Nanobody designs against a DUF971 domain-containing protein from Chloroflexota

Target sequence: MTTDQKQTPLDIAIDLKQSEVRIKWQDGHTSVYALDFLRKNCPCALCEEERKKAEATPMYVMSPDLANALGELDPSRPAEKVGQYALQFFWTDGHRSGIYTYAYLRQLG

Starting nanobody, numbered sequentially along the chain: QVQLQESGGGLVQPGGSLRLSCAASGSVSGIIETGWYRQPPGKQREWVATILLDGRINYADSVKGRFAISRDNAKNTVYLQMNDLKPEDTAVYYCNAKTEYSSSWGQGTQVTVSS

In silico complex, binder last:
């Protein structure tokens, strides 16, 4: 069940050449996400913990994997829909967890 | 709010098996992903396996073929069956459950693989 027309995608385009994802939402808004931005904002538990530590602790040094993430997707299988509620992206840096719900994606932009 | 309780850790010899449990309580209907993570001595916490709301399962390469994640929705419990255990599997194992906006961690359960 869709919770809100603001979080219901009508069209999802992955542009590997421009390194971006575009989503047109049912409420008429269009979101454009750079791939490196999406990678650095991966919602998986480990990435979320890294960001929380960096926010909470001024001297915290973020892990090299997250700090230097380039946001490159597997060109043969860049992403898949997860049910009716999310996308999974397949990053070439070996990071394969992280489920981007449409609610989260709308929150991001 | 989701609360998680891991159990099933212990000391086992190489080649042995253990089954970990992660029982969830609280606002469990909002969970969209449950996963197992581990922290080996002196190392960063690392991902092990995930089961998604739609039933999709993913494993880290280091455990694929040896570990199996499963879920019992009636008991709000996720399991990690660990077979053919190796000394490098020694770690504190943590369960994590995610909702749309947040996640919760369990307290962890120690798994030690040693002769």
């Amino acid at each position: 069940m869709t919770t809100d027309q603001k979080q219901t995608p009508l069209d999802i385009a992955i542009d590997l050449k421009q390194s971006e994802v575009r989503i047109k939402w049912q409420d008429g808004h269009t979101s454009v996400y750079a791939l490196d931005f999406l990678r650095k904002n991966c919602p998986c538990a480990l990435c979320e913990e890294e960001r929380k530590k960096a926010e909470a602790t001024p001297m915290y040094v973020m892990s090299p994997d997250l700090a230097n993430a380039l946001g490159e997707l597997d060109p043969s299988r860049p992403a898949e829909k997860v049910g009716q509620y999310a996308l999974q992206f397949f990053w070439t840096d070996g990071h394969r967890s992280g489920i981007y719900t449409y609610a989260y994606l709308r929150q991001l932009g | 709010q989701v609360q998680l309780q891991e159990s099933g850790g212990g000391l086992v010899q190489p080649g042995g098996s253990l089954r970990l449990s992660c029982a969830a309580s609280g606002s469990v209907s909002g969970i969209i992903e449950t996963g197992w993570y581990r922290q080996p001595p002196g190392k960063q916490r690392e991902w092990v396996a995930t089961i998604l709301l739609d039933g999709r399962i993913n494993y880290a390469d280091s455990v694929k073929g040896r570990f199996a994640i499963s879920r019992d929705n009636a008991k709000n419990t996720v399991y990690l069956q660990m077979n053919d255990l190796k000394p490098e599997d020694t770690a504190v194992y943590y369960c994590n459950a995610k909702t749309e906006y947040s996640s919760s961690w369990g307290q962890g359960t120690q798994v030690t693989v040693s002769s």

All structures and outcomes here are computed predictions, and none comes from a laboratory measurement.

Design 1. The swap D54→S, in the nanobody's CDR2, was predicted to be deleterious. D54 had only grazed target V82, G83 and Y85, yet with serine the model could not place the nanobody with confidence. Such faint contacts did not explain the loss. The starting sequence remained the incumbent, the best design so far and the basis for the next swaps.

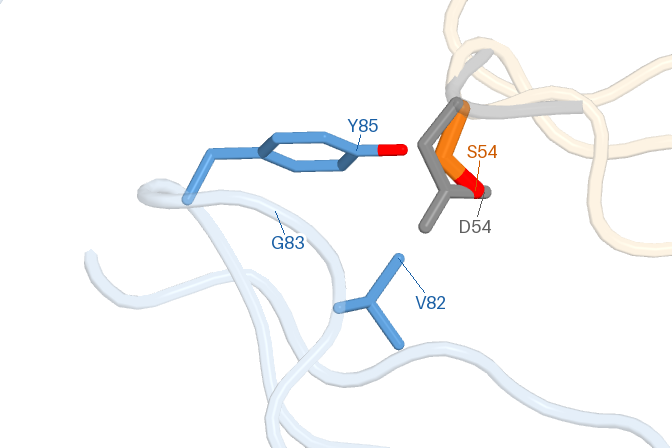
D54→S laid onto the earlier pose beside target V82, G83 and Y85, with the old side chain gray, the new one orange and target residues blue. The close-ups each come from a single predicted structure, whose polar contacts are dashed; the discussion ignores those that don't recur across predictions.

Design 2. With R56→W in CDR2 and S103→W in CDR3, the modelled interaction got much stronger. R56 had formed a salt bridge with target E80 and hydrogen bonds to Q88 and the K81 backbone; W56 instead lay against target V82, Q88 and I99. W103 kept the serine's hydrogen bond to target E48 and added packing against C44, A45 and E48. The binder's L52 traded target V82 for Y85, and its D54 now packed against and hydrogen-bonded to Y85, while L53 and N96 lost their packing. Covering nonpolar surface with large rings probably helped, although the credit could not be divided between the swaps. Both were carried forward.

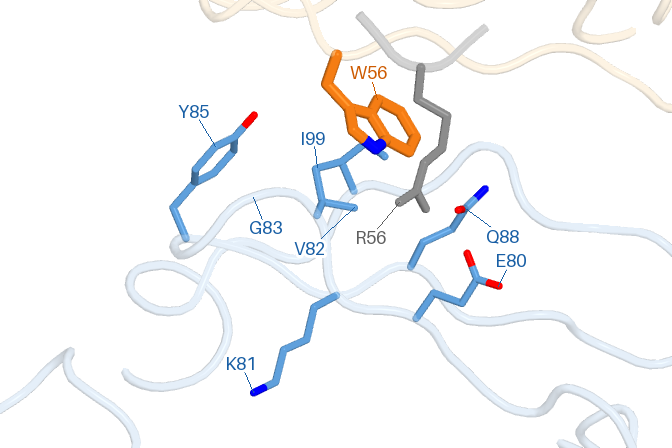
R56→W among target E80, K81, V82, Q88 and I99.

Design 3. Combining L52→Y and D54→N in CDR2 made the nanobody far less likely to bind, by the model. L52 had rested against target Y85 and I99, and D54 had hydrogen-bonded to Y85. No reliable pose emerged for the variant. A bulkier residue at 52 or the loss of charge at 54 could have been responsible, and neither swap was kept.

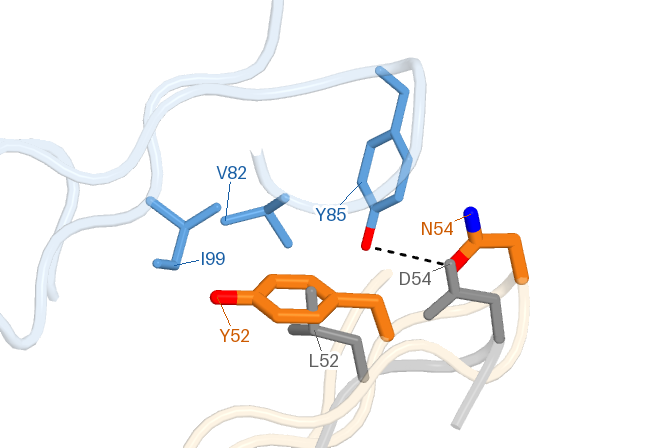
L52→Y and D54→N near target V82, Y85 and I99.

Design 4. The predicted effect of N58→D, in CDR2, was strongly positive. The asparagine had barely reached target Q88, whereas aspartate hydrogen-bonded to it and formed a salt bridge with target R96. These side chains are almost the same shape, so the gain most likely came from putting a negative charge beside the arginine. Although the binder's W103 lost its hydrogen bond to target E48, this design became the incumbent, with W56, D58 and W103.

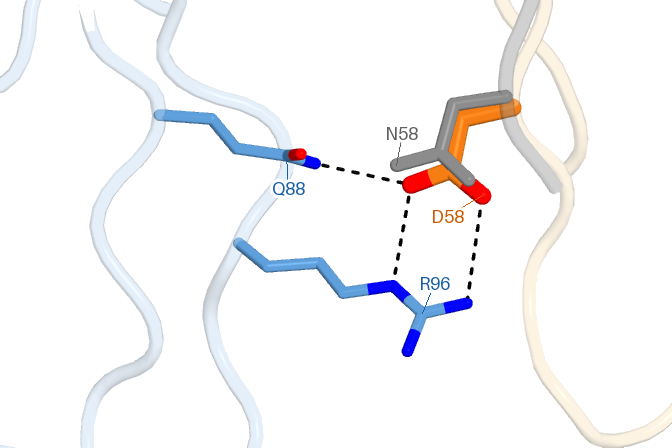
N58→D with target Q88 and R96.

Design 5. Together, L52→M and W103→E were expected to reduce affinity sharply. In the incumbent, L52 sat against target Y85 and I99, while W103 covered target C44, A45 and E48 and hydrogen-bonded to the P43 backbone. The variant had no dependable pose. Glutamate might have been repelled by target E48, and methionine might have fitted less snugly than leucine, but their effects could not be separated. Both were dropped.

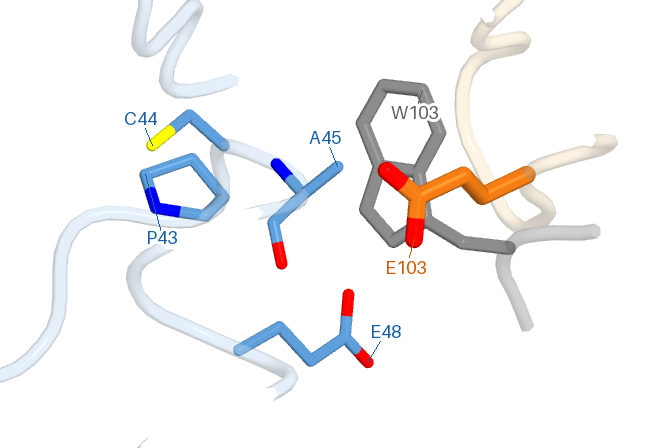
W103→E beside target P43, C44, A45 and E48.

Design 6. After W56→I, the modelled interaction got much weaker. Tryptophan had spanned target V82, Q88 and I99, but isoleucine held no lasting contact, and the binder's L52 came off target Y85. A hydrogen bond gained between binder K98 and the target's P43 backbone did not compensate. Being hydrophobic was evidently not enough at 56, where the reach and breadth of the ring seemed to matter. W56 stayed.

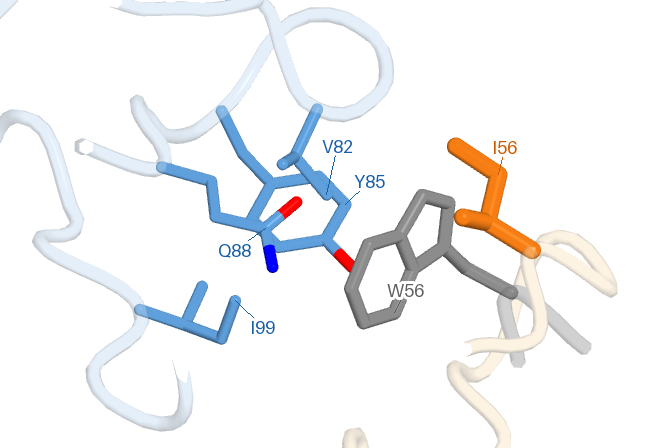
W56→I with target V82, Y85, Q88 and I99.

Design 7. The CDR2 pair D54→T and Y59→P was predicted to be highly deleterious. T54 lost the aspartate's hydrogen bond and packing with target Y85, and the nanobody shifted on the target. P59 still made the backbone hydrogen bond to target R96 that tyrosine had made. The lost contact with Y85 or proline's constraint on the backbone could each have contributed, and the incumbent was unchanged.

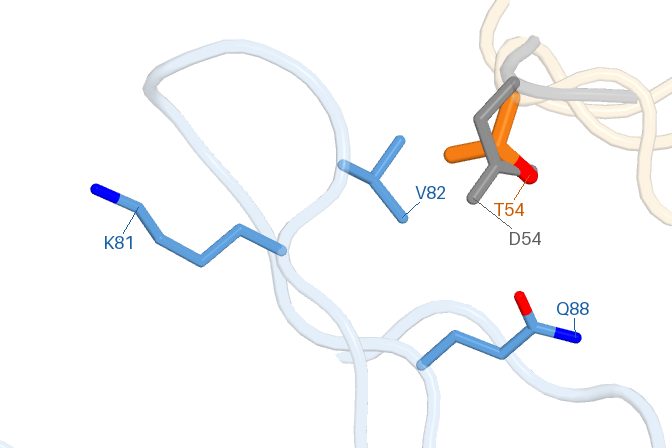
D54→T, with the old binder laid onto the new pose, near target K81, V82 and Q88.

Design 8. D58→Q, joined by K98→L in CDR3, had a large negative predicted effect. Glutamine preserved the hydrogen bond to target Q88 but, being neutral, gave up the salt bridge with R96. K98 had only brushed target P43 in the incumbent, and leucine found no steady partner. The missing salt bridge was a plausible cause, though the swap at 98 might have cost as much. Neither was retained.

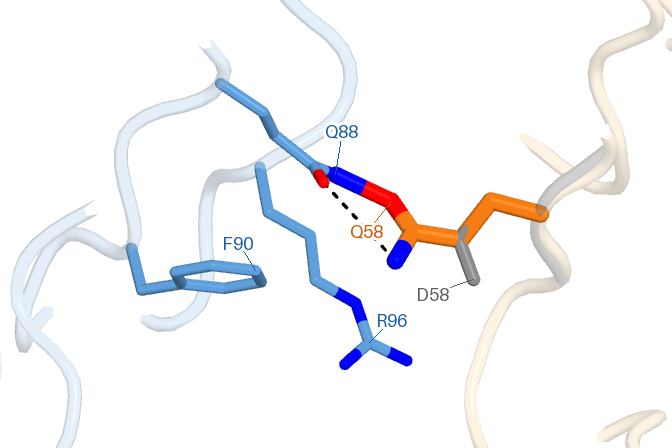
D58→Q beside target Q88, F90 and R96.

Design 9. On its own, L52→F left the nanobody much less likely to bind, by the model. Phenylalanine packed against target Y85 and I99 just as leucine had, and the binder's W103 even recovered its hydrogen bond to target E48. The contacts therefore did not account for the result. One possibility was that a rigid ring fitted the space less comfortably than leucine, which was kept.

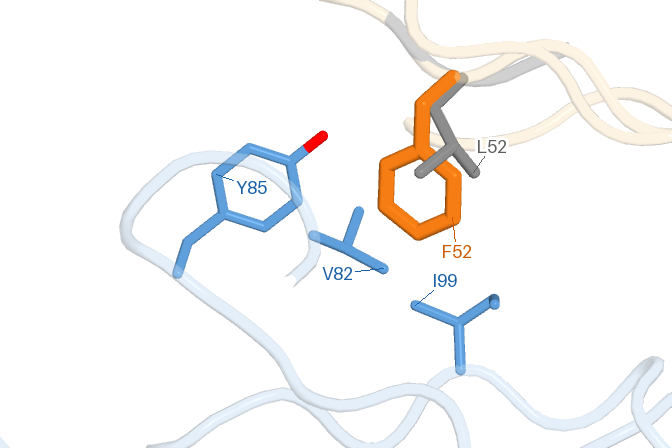
L52→F among target V82, Y85 and I99.

Design 10. D58→G was expected to reduce affinity. With no side chain, position 58 lost its hydrogen bond to target Q88 and its salt bridge with R96, and the binder's neighbouring Y59 lost its backbone hydrogen bond to R96. Binder K64 also moved from near target R96 to near R77, exchanging one like-charge neighbour for another. The result supported a direct role for the aspartate, which stayed in place.

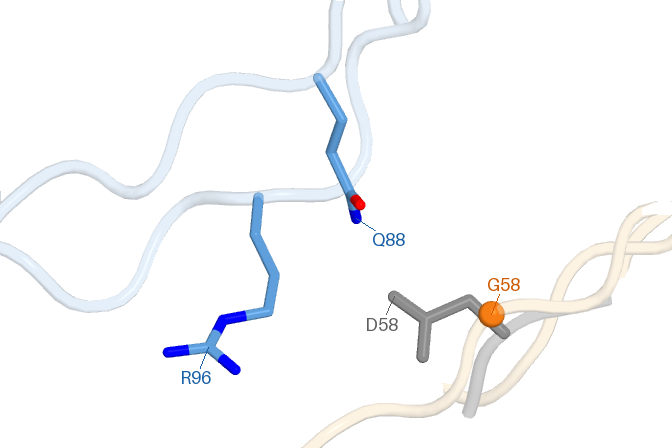
D58→G with target Q88 and R96.

Design 11. For L52→K combined with N96→Y in CDR3, the predicted effect was strongly negative. The binder's L52 had packed against target Y85 and I99, and its N96 had lightly touched target A45; the variant could not be positioned reliably. Lysine would have brought a charge to a nonpolar contact, and tyrosine might have crowded A45, but either explanation was conjecture. The pair was discarded.

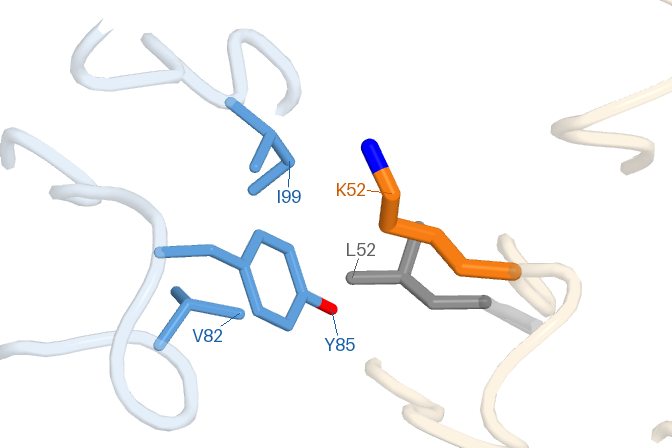
L52→K near target V82, Y85 and I99.

Design 12. The single swap K98→I was predicted to be very deleterious. Lysine had skimmed target P43, and isoleucine did little more against P43 and A45. The binder's N96 gained packing on target A45, while W103 lost it on C44. These small changes hardly explained so large a loss. Lysine's charge may have suited the vicinity of target E48, its salt-bridge partner in the starting design. K98 was retained.

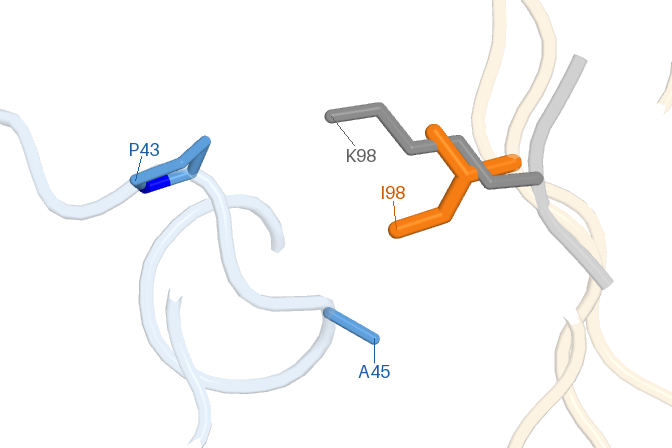
K98→I beside target P43 and A45.

Design 13. The modelled interaction got weaker with W103→I. Isoleucine still packed against target A45 and E48, but it did not reach C44 and lacked the hydrogen bond to the P43 backbone, which the binder's K98 now made instead. Tryptophan's advantage probably lay in offering both a broad surface and a ring NH able to donate a hydrogen bond. The incumbent stood.

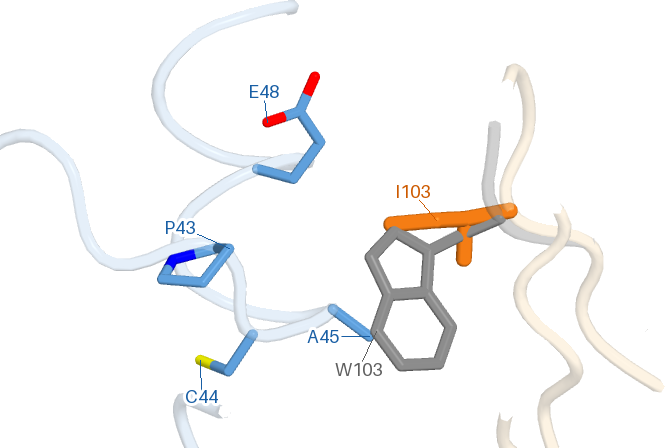
W103→I with target P43, C44, A45 and E48.

Design 14. L52→G was expected to reduce affinity greatly. It removed the side chain that had lain against target Y85 and I99, and the model no longer settled on a pose. Glycine may have left a gap or loosened CDR2. Since phenylalanine had also fared badly on its own, the site appeared to need leucine's particular size and shape, and L52 remained.

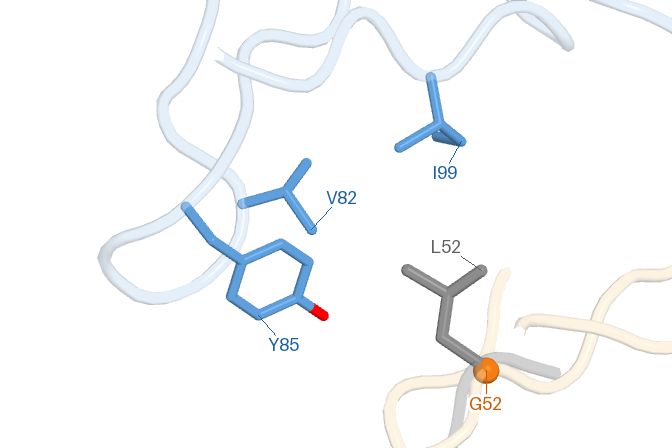
L52→G laid onto the earlier pose, with target V82, Y85 and I99.

Design 15. With D54→V, the nanobody was less likely to bind, by the model. Valine kept the packing against target Y85 but could not hydrogen-bond to it. The binder's L52 also slipped off Y85, and W103 stopped packing against target E48. This suggested that the aspartate helped hold Y85 and CDR2 in a favorable arrangement, so its value went beyond filling space. It was kept.

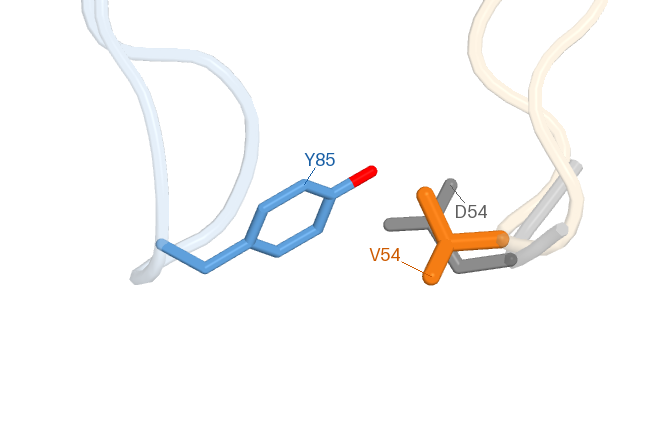
D54→V beside target Y85.

Design 16. Pairing D54→N with S102→E in CDR3 had a markedly negative predicted effect. Asparagine packed against target Y85 without the aspartate's hydrogen bond, and the binder's L52 again lost touch with Y85. Neither serine nor glutamate at 102 made steady contact with the target. The changes around Y85 resembled those seen with valine, but a cost from the new charge at 102 could not be excluded. Neither swap went forward.

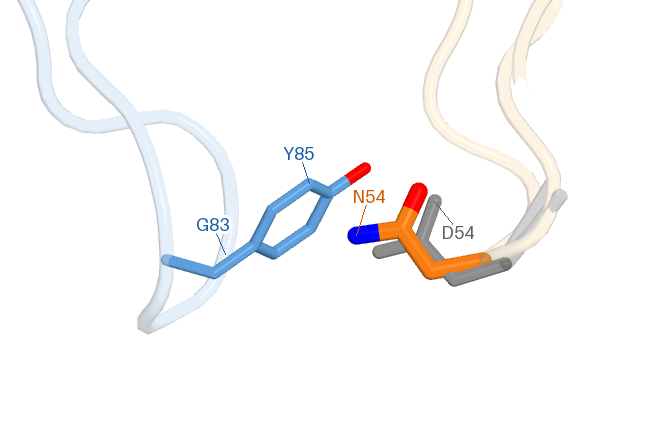
D54→N near target G83 and Y85.

Design 17. D58→T made the modelled interaction far weaker. The aspartate had engaged target Q88 and R96, whereas the threonine variant yielded no trustworthy pose. Threonine cannot form a salt bridge, but neither can glycine, which had cost less. Its branching close to the backbone may have added a problem of fit. D58 was retained.

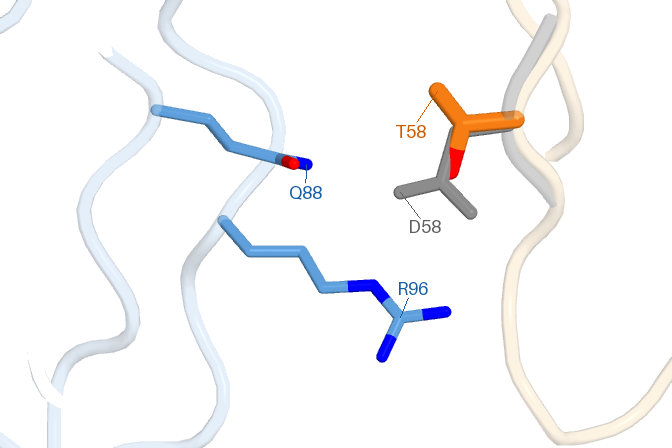
D58→T laid onto the earlier pose beside target Q88 and R96.

Design 18. N96→V was predicted to be beneficial. The binder's asparagine had only grazed target A45, while valine packed against it. A compact nonpolar side chain probably suited the alanine's methyl group better than an amide did. The gain came even though binder R45 now lay close to the like charge of target K53, and this design became the incumbent.

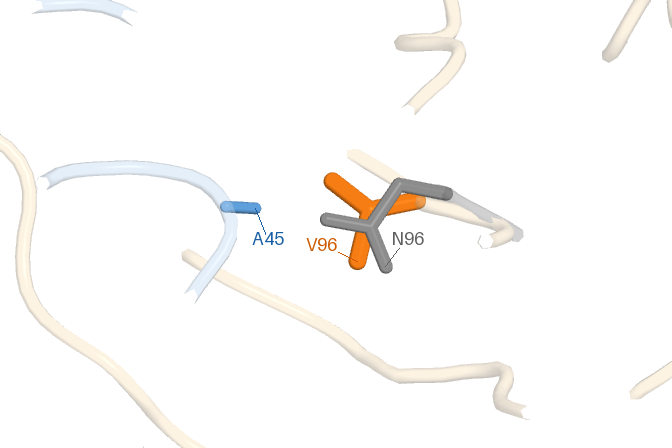
N96→V with target A45.

Design 18 was the best overall, carrying R56→W, N58→D, N96→V and S103→W. It had a confidently modelled interface and was predicted to be far more likely to bind than the starting nanobody.

Final nanobody: QVQLQESGGGLVQPGGSLRLSCAASGSVSGIIETGWYRQPPGKQREWVATILLDGWIDYADSVKGRFAISRDNAKNTVYLQMNDLKPEDTAVYYCVAKTEYSWSWGQGTQVTVSS

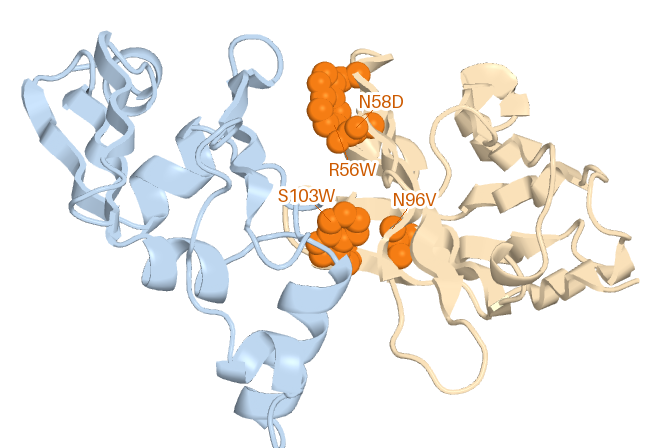
The whole final complex, with the target pale blue, the binder pale orange and the side chains that differ from the start shown as orange spheres.

On the target surface formed by V82, Y85, Q88 and I99, the predictions favored closely fitted CDR2 side chains: a broad tryptophan at binder position 56, leucine at 52, and an aspartate at 54 that hydrogen-bonded to Y85. Beside target R96 they favored negative charge, supplied by binder D58, which also engaged Q88, and by framework D61. The binder's Y59 backbone and W47 completed the contacts with that target loop.

Around target P43 to E48, the predictions favored tryptophan at binder position 103 and a small hydrophobic valine at 96, both against A45. Lysine was preferred at 98 despite its slight contact. Framework Y37, R45 and W105 packed against this helix as well, with R45 forming a salt bridge to target E49, but these positions were never varied.

The swaps to avoid, by the model, were those that shrank either tryptophan to isoleucine, put an aromatic ring or glycine at 52, removed the aspartate at 54 or 58, or made 98 aliphatic. Hydrophobic side chains were favored only where their size and shape appeared to match the target surface beside them.